# Changing a minibinder against a bacterial acyltransferase

The target is an acyltransferase from bacteria.

Target sequence: MRFFILLLYYGFLRFLPATDNAYWIFSLFRKTRSWVGHFLFDQCGKQINIEHGANFGTGRGISIGDRSGIGIRAKIRGPLHIGSDVMMGPDVIILTSTHEISRTDIPMREQGGGTGKEDRTVVIGDDVWIGTRVIILPGVKIGSGAVIAAGAVVSRNVPDFAIVGGVPARVIKMRK

Starting binder sequence: GEEEYLAERRRDVRNDGYSEDAVNLFVDHLRTDLAIRRTKSLKKKLALVKKFYEKFKHNEYVGDAVFVLMMTVAAN

All structures and binding outcomes described here come from computation, and none has been measured.

## Variant 1: D16A + L30F

D16A + L30F is predicted to bind far worse than the starting design, which remains the reference. Binder D16, on helix 1, forms salt bridges with target R2 and R60 and a hydrogen bond with target T58, none of which an alanine side chain can make. Binder L30, on helix 2, rests against target Y10, where phenylalanine would need more room. The variant cannot be placed reliably on the target, and either change could be responsible.

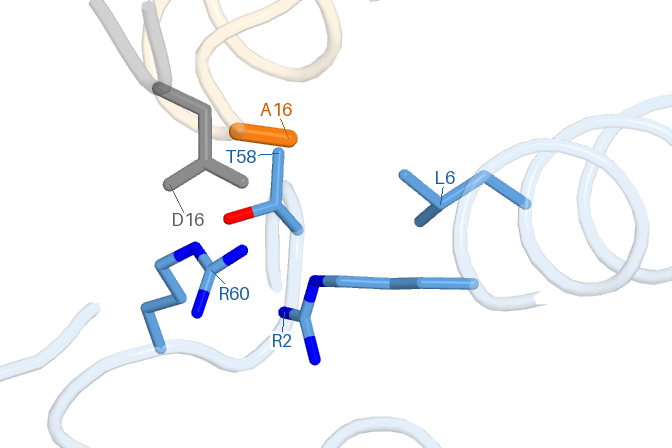
D16A near target R2, L6, T58 and R60, with the variant overlaid on the reference pose, the old side chain gray, the new one orange and target residues blue. Dashes in these pictures mark polar contacts in a single prediction; the text follows the consensus of the predictions, so the two can differ.

## Variant 2: F26H

F26H brings a large predicted loss and is discarded. In the reference, binder F26 reaches from helix 2 into a hydrophobic patch formed by target F3, L6, L7 and Y10. Histidine keeps a flat ring but is smaller and more polar, and no dependable binding arrangement emerges. The patch probably needs a large nonpolar surface against it.

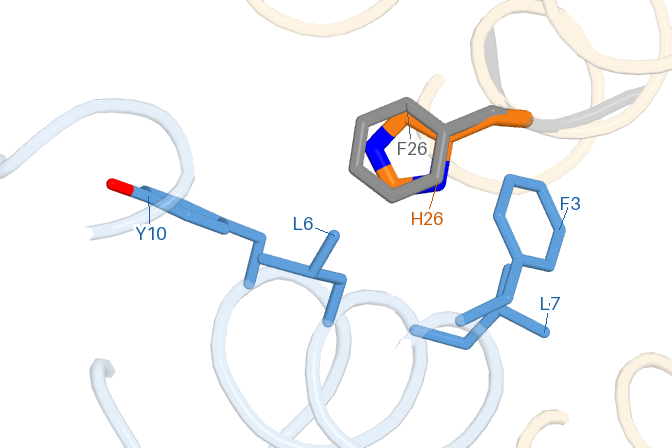
F26H overlaid on the reference pose, with target F3, L6, L7 and Y10.

## Variant 3: Y61F + V68F

The calculation strongly disfavors Y61F + V68F, so the reference stands. Both positions lie on binder helix 4, with Y61 against target F3 and V68 against target L7, L8 and G11. Y61F removes only a hydroxyl, whereas V68F puts a bulky ring where two helices come close. Crowding is a plausible cause, but the variant's position on the target is uncertain and the changes cannot be separated.

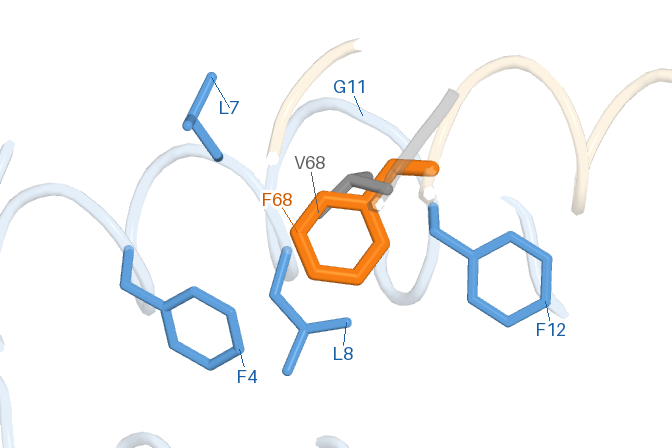
V68F with target F4, L7, L8, G11 and F12.

## Variant 4: D16V

With D16V the modelled interaction gets weaker, and the change is dropped. Valine, like alanine, has no charge to offer target R2 and R60 and no side-chain hydrogen bond for target T58. The complex is again poorly defined. Because this change comes alone, it gives more direct evidence that aspartate suits this positively charged spot.

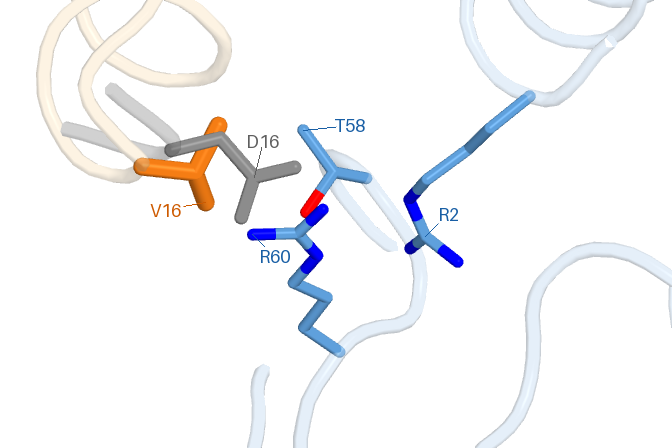
D16V beside target R2, T58 and R60.

## Variant 5: E8V

E8V is predicted to be highly damaging and is not kept. Binder E8, on helix 1, forms a salt bridge with target R77. Valine is short, uncharged and less comfortable in a helix than glutamate. No trustworthy pose is found, suggesting that the charge pair helps hold this helix against the target's loops.

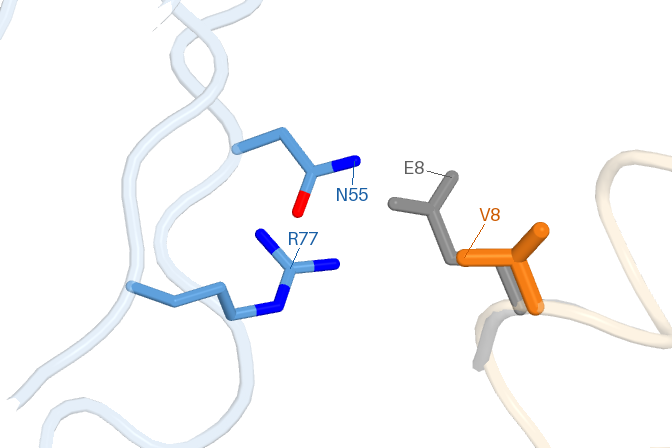
E8V superimposed on the reference pose, near target N55 and R77.

## Variant 6: A22R + D33E

A22R + D33E is predicted to bind much worse, leaving the reference unchanged. On binder helix 2, A22 touches target F3 and D33 lies against target G11. Arginine brings length and charge to a small nonpolar contact, while glutamate extends an acid already close to the target backbone. Either might fit badly, and without a clear pose neither can be singled out.

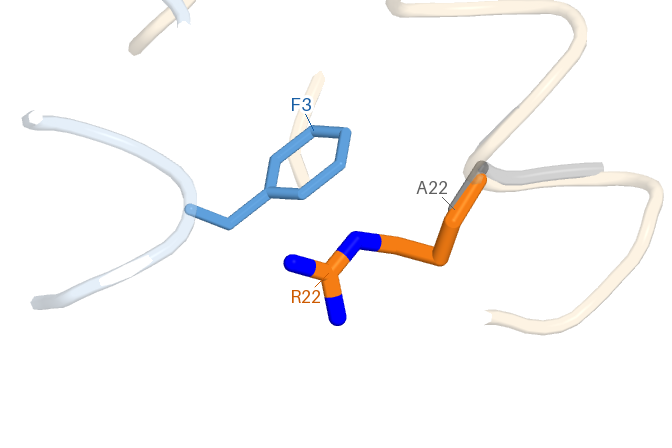
A22R next to target F3, with the variant overlaid on the reference pose.

## Variant 7: L34P

L34P is predicted to be tolerated, with about the same binding as the reference, and is not adopted. Binder L34, on helix 2, leans on target F15, whereas the proline makes no consistent contact. Elsewhere, binder D33 leaves target G11 and binder Y5 meets target R14. Proline usually disturbs a helix, so the neutral result suggests that this contact is dispensable or that the new one compensates.

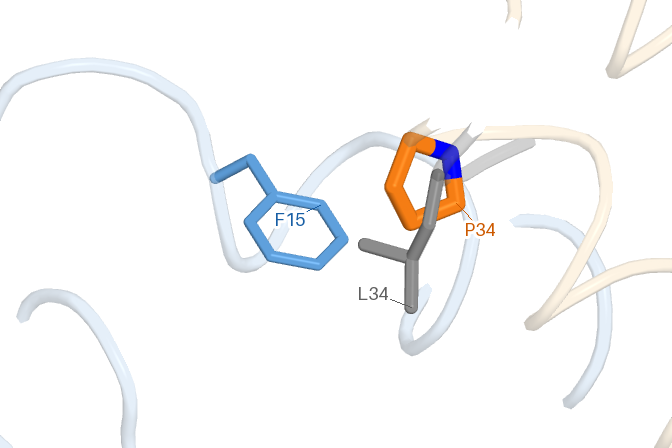
L34P beside target F15.

## Variant 8: V68T + M71F

The modelled interaction becomes far weaker with V68T + M71F, and neither change is retained. Threonine resembles binder V68 in shape but presents a hydroxyl to the nonpolar surface of target L7, L8 and G11. One turn along helix 4, a rigid ring replaces the flexible M71 that touches target L8 and F12. The binder's placement becomes unreliable, perhaps through the added polarity, the added bulk or both.

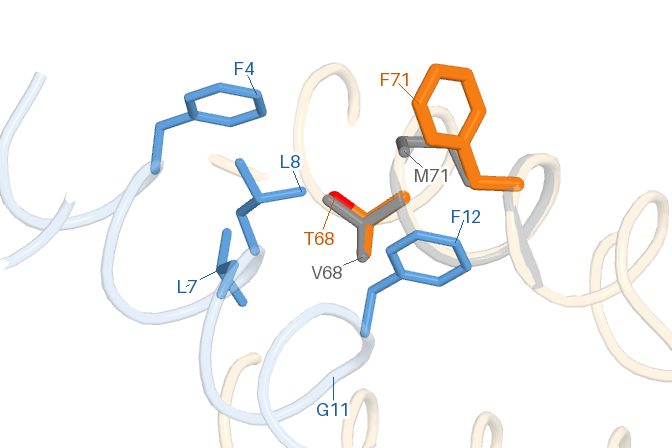
V68T + M71F overlaid on the reference pose, with target F4, L7, L8, G11 and F12.

## Variant 9: E8K + F26T

E8K + F26T is heavily disfavored by the calculation and is set aside. Lysine at binder position 8 puts a positive charge where glutamate pairs with target R77. Threonine at binder position 26 is too small to cover target F3, L6, L7 and Y10 as phenylalanine does. No well-defined complex results. This agrees with the earlier single changes at both positions, though their shares here are unknown.

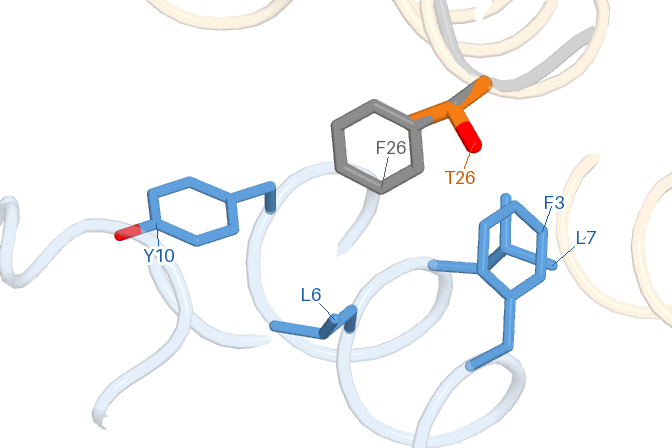
F26T superimposed on the reference pose, facing target F3, L6, L7 and Y10.

## Variant 10: Y18K + L30M

A large predicted loss follows Y18K + L30M, so the starting design is still the reference. Binder Y18, in the loop after helix 1, lies against target F3. Lysine removes that ring and brings a positive charge near target R2. Methionine at binder position 30 is a milder substitute for the leucine touching target Y10. Chemistry casts more suspicion on Y18K, but the uncertain pose cannot confirm this.

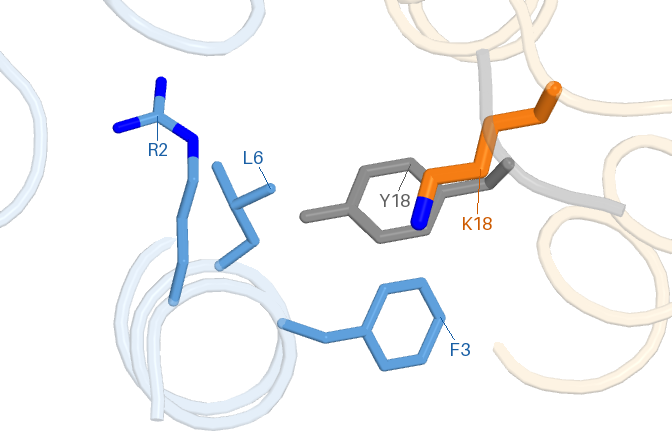
Y18K near target R2, F3 and L6, with the variant overlaid on the reference pose.

## Variant 11: R9Y + A65V

R9Y + A65V is predicted to be very damaging and is not carried forward. Binder R9, on helix 1, runs alongside target Y10 and hydrogen bonds to target N55, despite the like charge of target R77 nearby. Tyrosine removes that repulsion but may lack the flexibility to serve both partners. On helix 4, valine enlarges binder A65 where it meets target L7. The model finds no convincing arrangement, and the cause remains open.

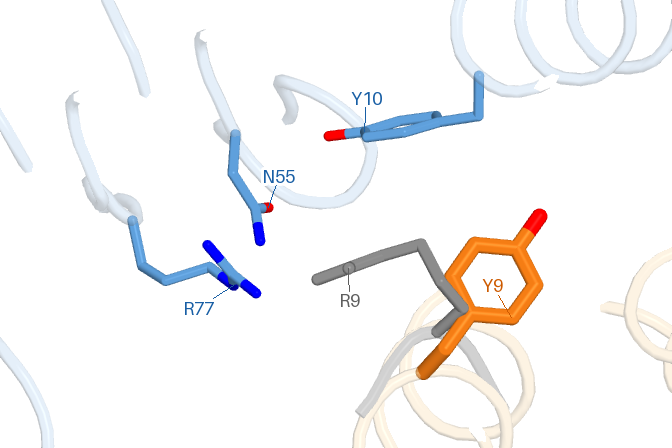
R9Y overlaid on the reference pose, with target Y10, N55 and R77.

## Variant 12: V13L + M71L

V13L + M71L is predicted to bind far better and becomes the new reference. On binder helix 1, V13 only grazes target F3 and T58, and L13 similarly grazes L6 and T58. On helix 4, L71 keeps methionine's contact with target F12 but gives up L8. Binder D16 also loses its salt bridge to target R2.

These contacts do not explain the gain. Leucine favors helices more than valine and is less flexible than methionine, so the binder may hold its shape better, but neither change can be credited alone.

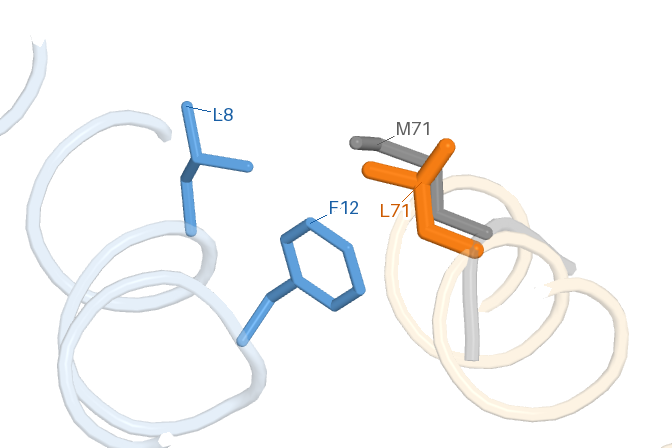
M71L with target L8 and F12.

## Variant 13: Y5F

The calculation favors Y5F, which joins V13L + M71L in the reference. Before the change, binder Y5 on helix 1 rests against target R14. Phenylalanine keeps that contact and also reaches target Y10. Removing the hydroxyl may let the ring settle more easily between the target's aromatic ring and the nonpolar stem of its arginine.

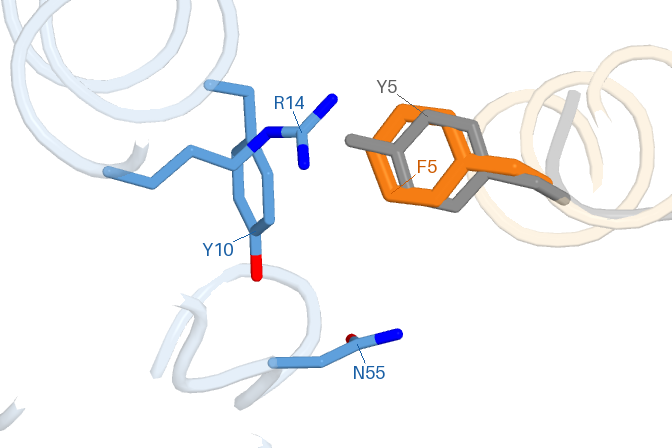
Y5F near target Y10, R14 and N55.

## Variant 14: F5E + E8T

F5E + E8T is predicted to bind worse, so F5 and E8 stay. Binder E5 forms a salt bridge with target R14, but the ring's packing against target Y10 and R14 is gone. In this reference, binder E8 pairs with target K75 and R77 and hydrogen bonds to N55, whereas T8 merely brushes R77.

Binder D16 regains target R2, while binder L30 and A65 lose touch with target Y10 and L7, respectively. The added salt bridges apparently fail to repay these losses.

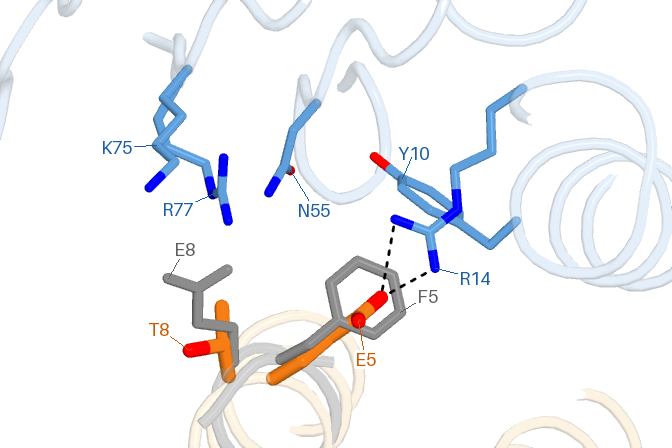
F5E + E8T with target Y10, R14, N55, K75 and R77.

## Variant 15: D64T + T72D

D64T + T72D gives a predicted loss, and the reference is retained. Local contacts on binder helix 4 hardly change: position 64 still meets target F4, and position 72 still skims target G11 and F12. However, binder R37 loses its hydrogen bond to the backbone of target G11, and binder A65 separates from target L7. An acid beside this nonpolar surface may shift the helices, though the contacts do not reveal which change matters.

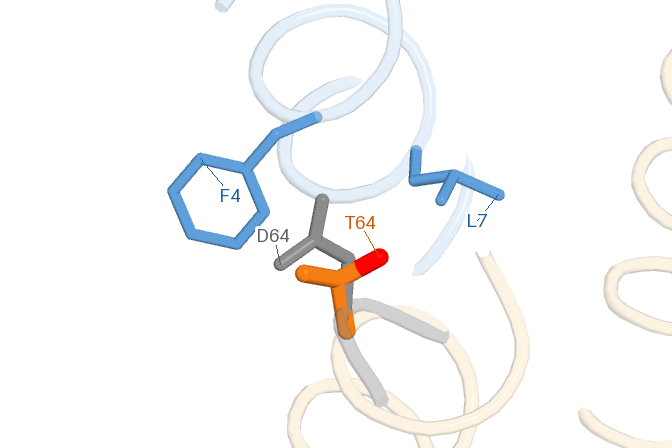
D64T beside target F4 and L7.

## Variant 16: R9K + H29F

R9K + H29F is predicted to be advantageous, and both changes enter the reference. Binder K9 preserves arginine's contact with target Y10 and hydrogen bond to N55, and it remains near the positive R77. On helix 2, binder H29 touches target L7, while F29 also covers G11. Binder T72 gains a hydrogen bond to the backbone of target G11, and binder F5 loses contact with target Y10.

Glycine leaves room on a helix surface that a nonpolar ring can fill. This makes H29F an appealing explanation, although it is never tested without R9K.

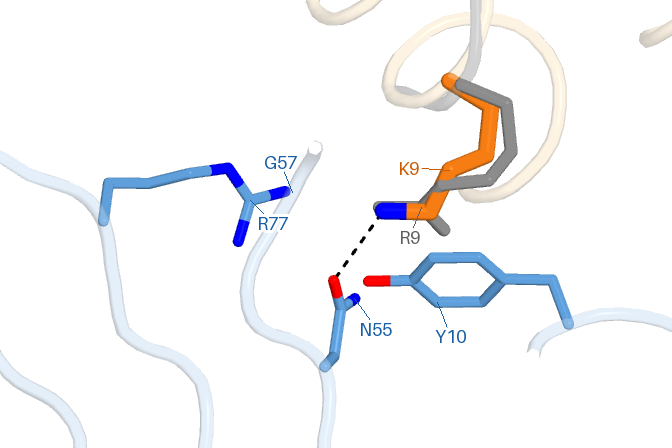
R9K with target Y10, N55, G57 and R77.

## The resulting design

The best design overall carries Y5F + R9K + V13L + H29F + M71L and is predicted to bind far better than the start. Its modelled interface is well defined and includes the salt bridge between binder D16 and target R2.

Final binder sequence: GEEEFLAEKRRDLRNDGYSEDAVNLFVDFLRTDLAIRRTKSLKKKLALVKKFYEKFKHNEYVGDAVFVLMLTVAAN

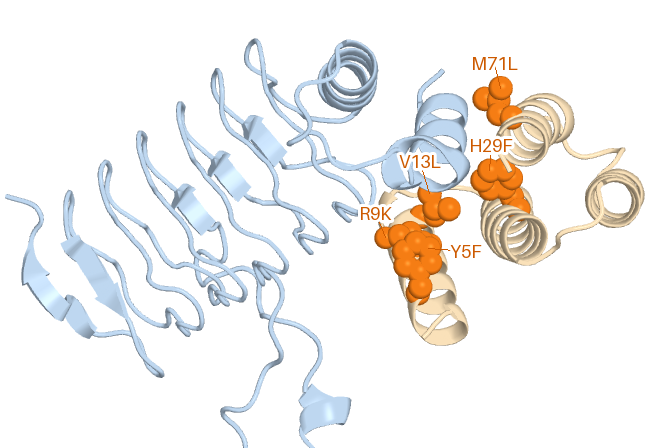
The whole final complex, with the target pale blue, the binder pale orange and side chains that differ from the start as orange spheres.

## What this target wants from a binder

The predictions favor nonpolar cover for the target helix running from F3 to F15. Binder F26 is central, facing target F3, L6, L7 and Y10, with support from Y18, A22, L25, L30 and Y61. Binder F29, A65 and V68 gather around target L7, while F67 meets target F4 and L71 meets target F12. Phenylalanine is favored at binder position 5, against target R14. Leucine at 13 and 71, and K9 with F29, are supported only as pairs.

Beside the target's positively charged loops, the predictions favor acids: binder E8 toward target K75 and R77, and D16 toward R2, T58 and R60. Binder D12 also pairs with target R77, though it is never varied. A long, flexible hydrogen-bond donor at binder position 9 reaches target N55, and binder R37 and T72 bond to the backbone of target G11.

The clearest things to avoid are removing the acid at binder position 8 or 16 and putting a smaller, polar residue at 26. On the weaker evidence of paired changes, the predictions also argue against enlarging A22 or A65, making V68 bulky or polar, and trading the rings at 5 and 18 for charged side chains.